The target is a YbjN domain-containing protein from Pseudomonadota.

Target sequence: MTNLASEDPVAALHNPLDLLEQLVAEQDWAYDRISDDEVSAVVPGSWCEYQLRFFWREEESVLQVACAFDMRVPDAKRGVIYETLGLINERMWMGHFELWSEDGTVLFRHASFLDEDVSGMSLNHAELLIQCAISECERLYPVFQFVLWAGKKPGEALESALLETAGEA

Starting minibinder: NPDDFRAQLFPLRDEDGNREVFVIVRAPGGPPHFALFELDDDFDFDLEEFLDSLGISIDDFFEALRRQ

Predicted structure:
Amino acid sequence: MTNLASEDPVAALHNPLDLLEQLVAEQDWAYDRISDDEVSAVVPGSWCEYQLRFFWREEESVLQVACAFDMRVPDAKRGVIYETLGLINERMWMGHFELWSEDGTVLFRHASFLDEDVSGMSLNHAELLIQCAISECERLYPVFQFVLWAGKKPGEALESALLETAGEA
Amino acid sequence: NPDDFRAQLFPLRDEDGNREVFVIVRAPGGPPHFALFELDDDFDFDLEEFLDSLGISIDDFFEALRRQ
């Protein structure tokens, strides 16, 4: 094949945000396609509205999902939340929770490479990213409130959440 | 009406090992409400007072928990 790639160069790679935008629109969530590189949606969760965002970096073929709580961690509680994050993240198989130091936002974040040989992200992959981000936020929101509101030590808060089975979908 | 809110109840312990119950309740579109109770002889009364302040009957609260 002397010039297969040069005779019919691959049309611009499919932007995975096109599929993600379609999926959030199908949920009837309020959303905004902010740019070619960002989609934002408001998810009506059990305990708060989650801010779900997707970021696409075409040059690296990296997709990031972020799903933020509606809470703001006060400066005095940052130390105990950093400890809580350490214990939570130790147990996470995929993604992580973090605290943005500038504004006190707590969020789930995950990044993945996409396969350049396929027309972008599969429907199953997109659905799993959305579902996982929301599910992890639903599962861990109480732990942060045990620490922030109820004043529990991070280890105790996490252990109590691991024992709870109410609210399983 | 148990469909008007989400609720969950979590067993916790205080520093002395006494049992506690953390309660979270939220009507859609509103803020979450929290309470922490000792699990003692007064628990049912204290829970009912908290729920009354939110306009929620204790029967509806437990029905909402069962449905989740």

Nothing here has been measured in a lab: every structure and every change in binding is a model's prediction.

The first candidate carries p.Arg26Ser. In the starting design, our baseline, Arg26 sits on the binder's second strand, hydrogen bonds to the backbone of target Gly45 and Trp47, and lies against Trp47 and Cys48. The computed result is weaker binding. Serine still touches target Trp47 and finds the backbone of Ser46, but the original hydrogen bonds and the Cys48 contact disappear. It is probably too short to span this target loop.

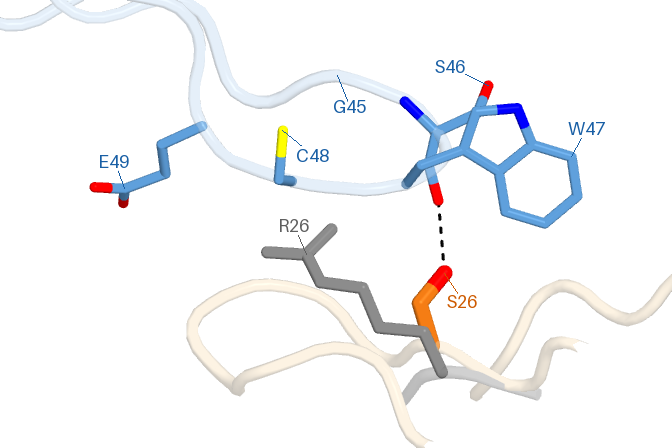
The p.Arg26Ser site beside target Gly45 to Glu49, with the old side chain in gray, the new one in orange and target residues in blue. Here and below, any dashes link polar atoms that lie close in one sampled model; the text follows the consensus of the predictions, so the two can differ.

Next comes p.Arg6Lys + p.Gln8Glu + p.Phe34Ser. On the binder's first strand, Arg6 hydrogen bonds to target Ser46, and both Arg6 and Gln8 rest on target Trp47. Phe34, on the third strand, meets target Gln145 and Trp149. Adding these substitutions should make binding much weaker. The model cannot place the binder reliably. Losing a large aromatic side chain is a plausible cause, though the three effects cannot be separated.

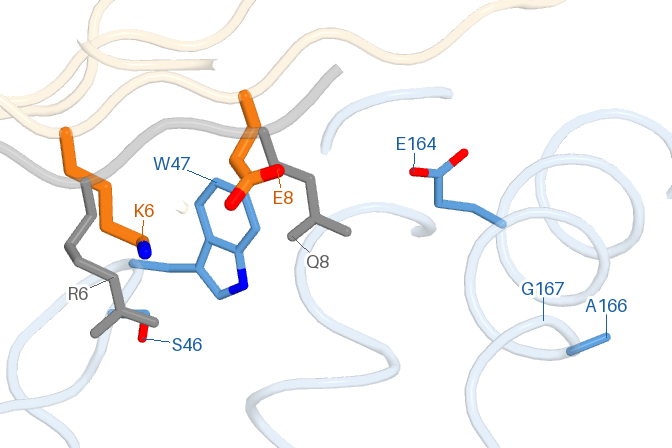
The p.Arg6Lys + p.Gln8Glu substitutions, shown with target Ser46, Trp47 and Glu164.

With p.Arg26Ile, a branched hydrocarbon replaces the arginine that holds the backbone of target Gly45 and Trp47. By prediction, this leaves the binder far less potent at binding than the baseline. No dependable bound arrangement emerges. Isoleucine's side chain cannot form hydrogen bonds, which may explain why it fares worse than serine.

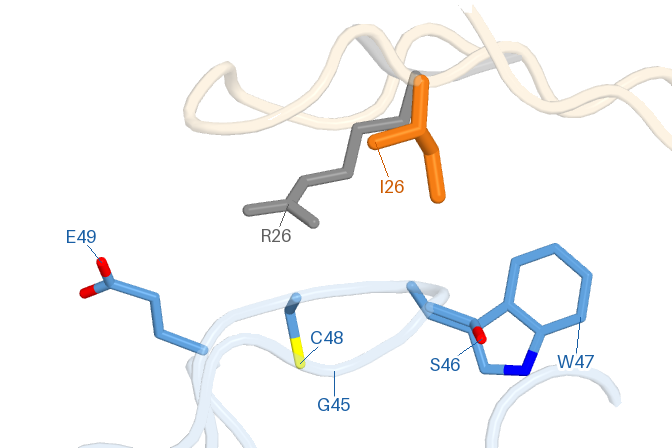
The p.Arg26Ile site beside target Gly45 to Glu49.

On the third strand, p.Ala35Ile enlarges a residue that only grazes target Trp149. Binding holds about steady, per the model. Isoleucine makes little more of Trp149 than alanine does, so the extra bulk seems to add no useful packing. The starting design remains the baseline.

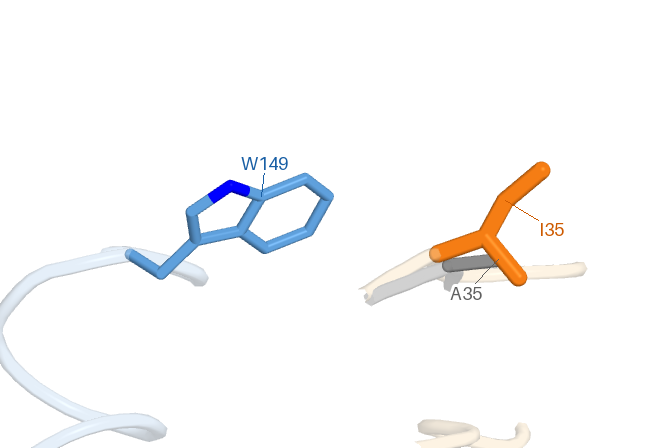
The p.Ala35Ile substitution with target Trp149.

The substitution p.Pro11Gln changes a first-strand proline in faint contact with target Ser160 and Glu164. It makes for a better predicted binder and becomes the baseline. Gln11 itself only brushes Ser160, while elsewhere binder Ile24 gains a contact with target Pro142. The local contacts don't explain the gain. One possibility is that the strand settles better without proline, which restricts the backbone and lacks an amide hydrogen.

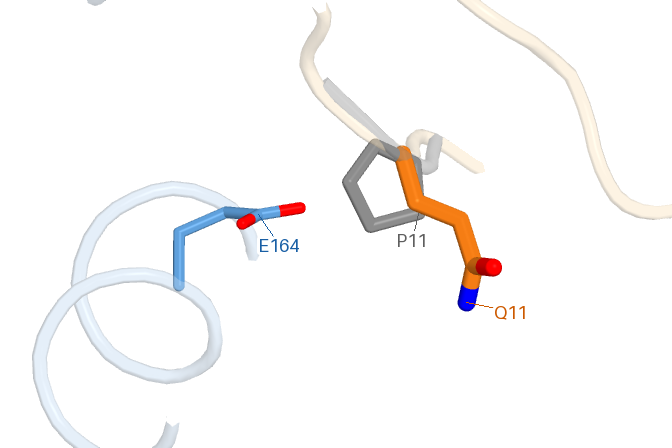
The p.Pro11Gln substitution with target Glu164.

Next, p.Glu20Lys reverses the charge of a second-strand residue that forms a salt bridge with target Lys152. Computed binding is much weaker. Lys20 finds no lasting partner and the binder shifts, with Leu12 and Arg13 letting go of target Lys152 and Phe10 leaving target Phe146. New contacts, including a salt bridge from binder Arg6 to target Glu138, do not compensate. The original charge pair probably anchors this end of the interface.

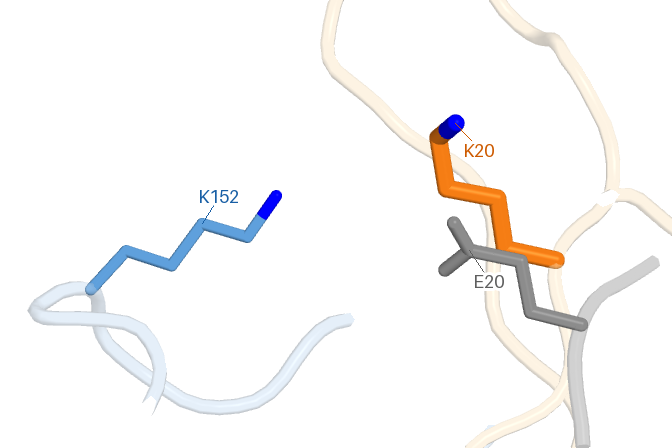
The p.Glu20Lys substitution with target Lys152.

The candidate p.Phe34Tyr adds a hydroxyl to a ring that, in the current baseline, nestles against target Tyr141, Gln145 and Trp149. This addition is expected to weaken binding greatly. The model no longer settles on a trustworthy complex. The hydroxyl may not fit against the target helix, or may be buried without a hydrogen bond partner.

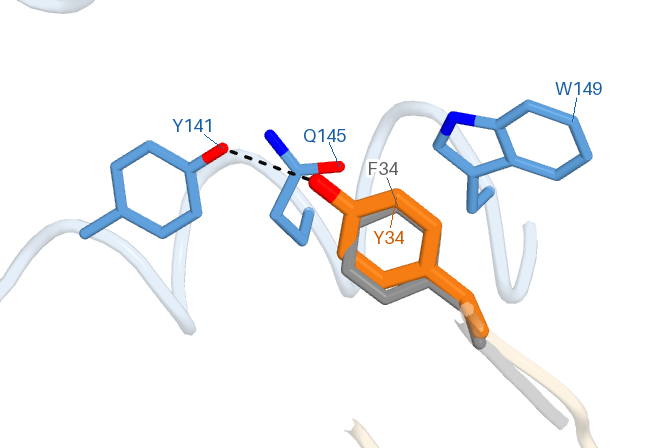
The p.Phe34Tyr site among target Tyr141, Gln145 and Trp149.

On the second strand, p.Ile24Met alters a residue lying against target Trp47 and Pro142. The model suggests a more potent binder than the baseline, and the substitution is carried forward. Methionine keeps those contacts and also reaches target Tyr141, while binder Arg26 gains a hydrogen bond to the backbone of target Ser46. A longer, unbranched side chain likely fills the space between the target's loop and helix better.

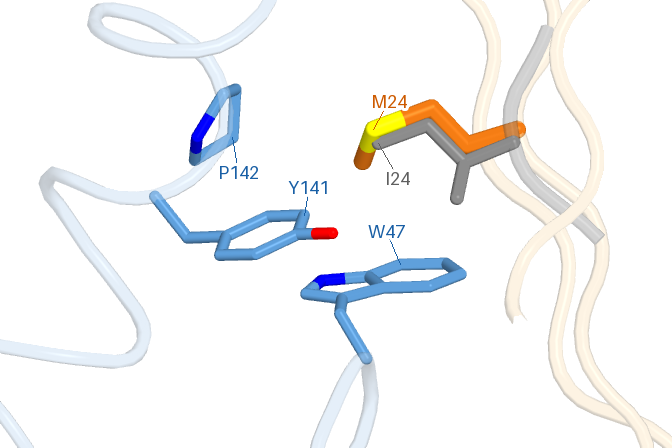
The p.Ile24Met site among target Trp47, Tyr141 and Pro142.

The next candidate combines p.Gln8Leu + p.Glu20Met + p.Pro32Asn. Binder Gln8 rests on target Trp47, Glu20 pairs with target Lys152, and the loop residue Pro32 skims target Trp47 and Tyr141. Binding drops sharply, per the model. Leu8 adds a contact with target Pro142, and Asn32 hydrogen bonds to target Tyr141 and the Trp47 backbone. But Met20 has no stable partner, the binder moves, and its Leu12 and Arg13 again release Lys152. The resemblance to p.Glu20Lys points to the missing salt bridge, although the other substitutions may contribute.

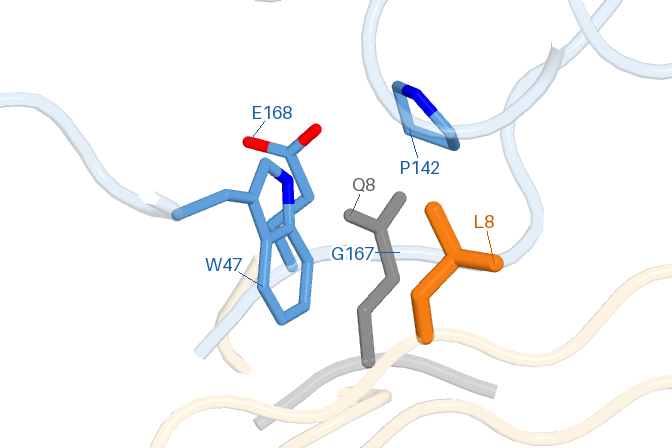
The p.Gln8Leu substitution with target Trp47, Pro142, Gly167 and Glu168.

With p.Phe10Met, the first strand exchanges a ring that contacts target Pro142, Phe146 and Glu164 for a flexible chain. This makes for a much worse binder in the prediction. Methionine still meets Pro142 and Phe146 but trades Glu164 for Ala161. Elsewhere, binder Arg6 loses target Ser46 and Trp47, and binder Glu15 comes near the similarly charged target Glu156. The rigid ring may help position the whole strand.

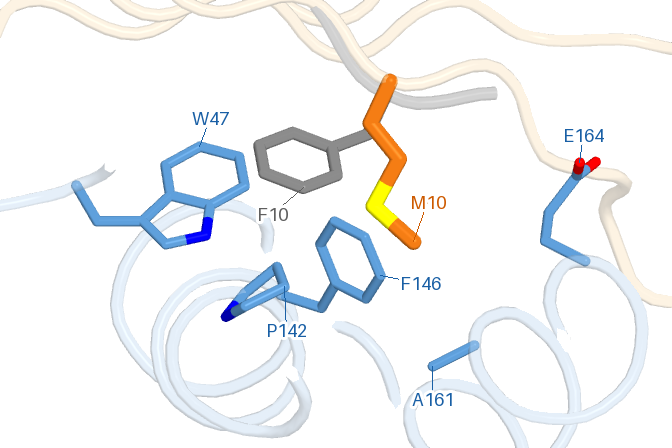
The p.Phe10Met site near target Pro142, Phe146, Ala161 and Glu164, with the old binder laid onto the new pose.

Then comes p.Phe22Tyr + p.Arg26Gln + p.Phe34Tyr. Binder Phe22, on the second strand, sits against target Phe146, Trp149 and Ala150. Arg26 holds the target loop from Gly45 to Cys48, and Phe34 meets target Tyr141, Gln145 and Trp149. The calculation gives far weaker binding, with no reliable placement of the binder. Since p.Phe34Tyr was already very damaging alone, this says little about the other two substitutions.

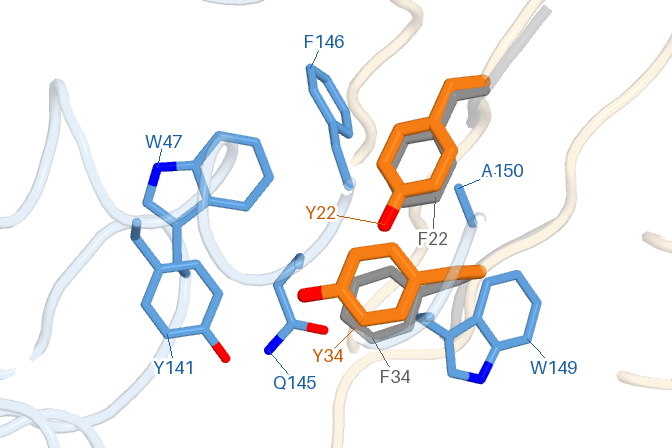
The p.Phe22Tyr + p.Phe34Tyr substitutions with target Tyr141, Gln145, Phe146, Trp149 and Ala150.

The substitution p.Ala7Glu puts a charge on the first strand, where alanine has only glancing contact with target Trp47. It should make binding much weaker, according to the model. Glutamate also hardly touches Trp47, yet binder Arg26 loses its hydrogen bond to that residue's backbone, and binder Phe34 and Leu36 lose target Tyr141 and Trp149, respectively. The effect looks indirect, perhaps because a larger, charged side chain disturbs the binder's own packing.

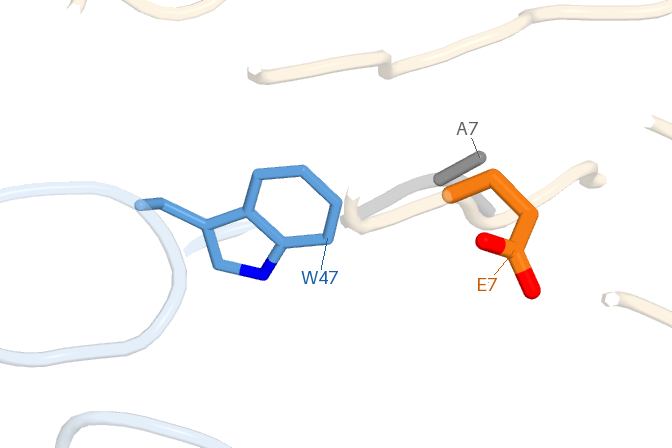
The p.Ala7Glu substitution with target Trp47.

Now p.Arg6Lys appears alone, replacing an arginine that hydrogen bonds to target Ser46 and lies along Ser46 and Trp47. The binder is predicted to be about as potent as the baseline, which stays in place. Lysine keeps the packing without the hydrogen bond, and binder Phe10 slips off target Glu164. Neither lost contact appears essential.

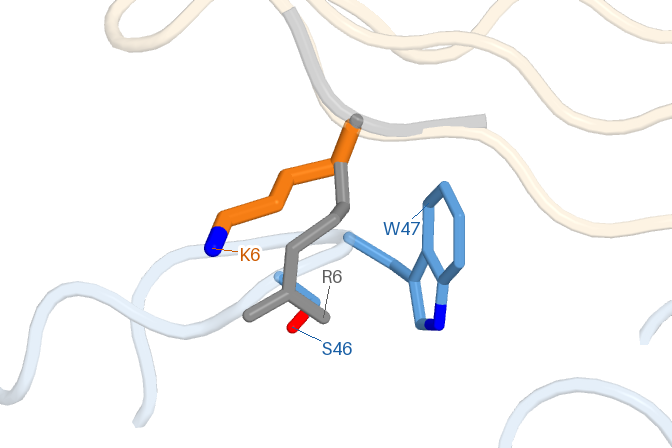
The p.Arg6Lys substitution with target Ser46 and Trp47.

With p.Ala35Gly, the binder gives up a methyl group at the fringe of target Trp149. Modelled binding stays roughly level, and the baseline is unchanged. Glycine remains just as marginal to Trp149. With both larger and smaller residues tolerated, this side chain seems to matter little.

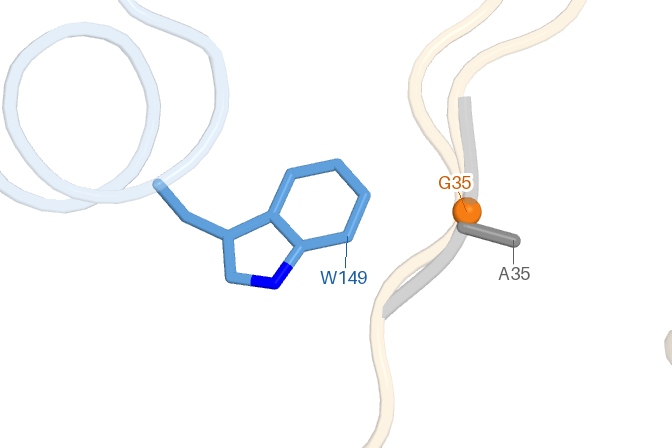
The p.Ala35Gly substitution with target Trp149.

Another combination is p.Arg6Lys + p.Gln8Arg + p.Leu65Ala. Binder Arg6 contacts target Ser46 and Trp47, Gln8 leans on Trp47, and Leu65, in the binder's second helix, has no consistent contact with the target. Together they make for a better computed binder, and all three enter the baseline. Lys6 lies against Ser46 and Trp47, Ala65 stays out of the interface, and Arg8 keeps Trp47 while forming a salt bridge with target Glu164. That bridge is the likeliest explanation, since p.Arg6Lys alone changed little, but p.Leu65Ala could also play a part.

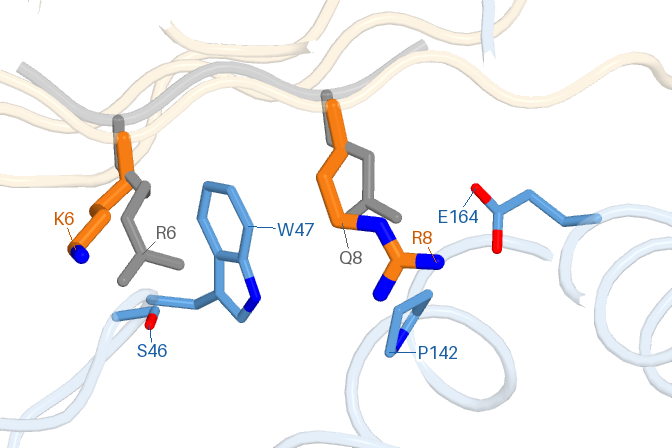
The p.Arg6Lys + p.Gln8Arg substitutions with target Ser46, Trp47, Pro142 and Glu164.

On the first strand, p.Leu9Gln puts a polar residue where leucine scarcely reaches target Glu164. Computed binding is essentially unaltered, so the baseline keeps leucine. Glutamine is equally peripheral to Glu164, which suggests that neither side chain does much at the interface.

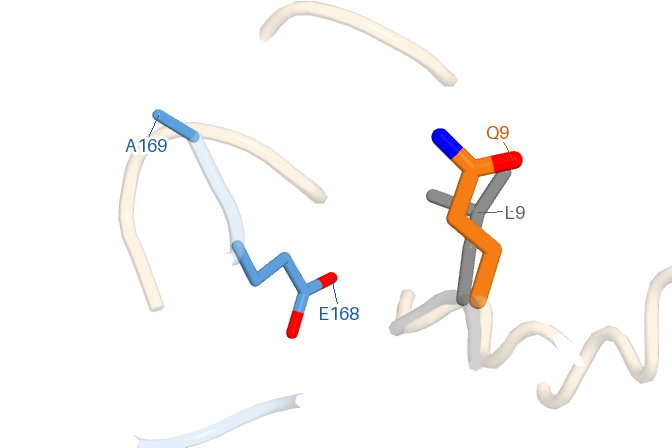
The p.Leu9Gln substitution with target Glu168 and Ala169.

The candidate p.Arg8Lys + p.Phe22Asp + p.Phe34Met changes the arginine that contacts target Trp47 and Glu164, along with both phenylalanines beside target Trp149. These substitutions are expected to make binding far weaker. The model finds no convincing way to seat the binder. Placing aspartate's charge against nonpolar target Phe146, Trp149 and Ala150 is probably costly, but none of these changes is tested alone.

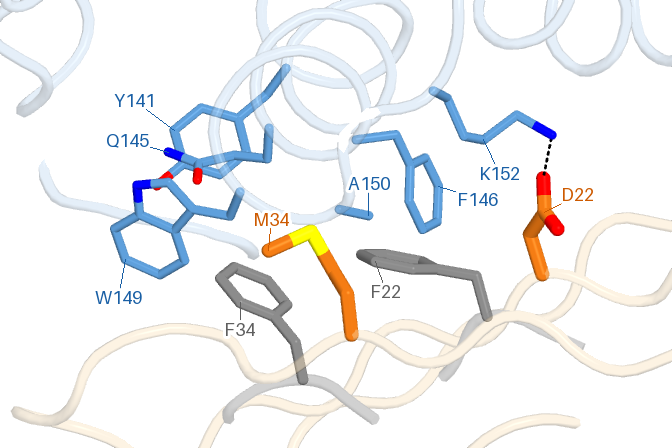
The p.Phe22Asp + p.Phe34Met substitutions with target Tyr141, Gln145, Phe146, Trp149 and Ala150.

The best design overall carries p.Arg6Lys + p.Gln8Arg + p.Pro11Gln + p.Ile24Met + p.Leu65Ala. It is predicted to bind far better than the starting design, and its interface is modelled with confidence.

Final sequence: NPDDFKARLFQLRDEDGNREVFVMVRAPGGPPHFALFELDDDFDFDLEEFLDSLGISIDDFFEAARRQ

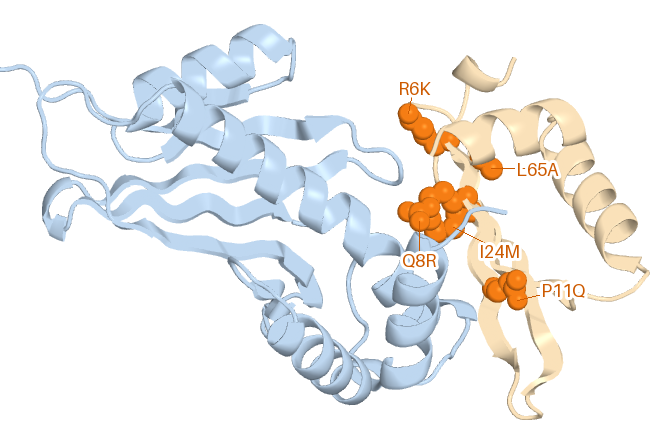
The whole final complex, with the target in pale blue, the binder in pale orange and side chains that differ from the start as orange spheres.

Against this target, the predictions favor a binder whose strands present a nonpolar face with polar anchors on either side. At the center, binder Phe10, Phe22 and Phe34, supported by Leu12 and Leu36, cover the helical target surface from Tyr141 to Ala150. A flexible methionine at binder position 24 links that surface to target Trp47.

On one side, the model prefers binder Arg26 for hydrogen bonding to the backbone of the target's Gly45 to Trp47 loop, with either arginine or lysine at position 6. On the other, it prefers binder Glu20 paired with target Lys152, which also takes a backbone hydrogen bond from binder Arg13. Glutamine is favored over proline at binder position 11, and arginine at position 8 probably helps by reaching target Glu164.

The predictions argue against removing the negative charge at binder position 20, putting a short or nonpolar residue at 26, replacing the ring at 10 or adding a hydroxyl at 34. Binder positions 9 and 35 tolerate the changes tried, but having little contact with the target does not make a position free to vary: at position 7, the model strongly prefers small alanine to glutamate.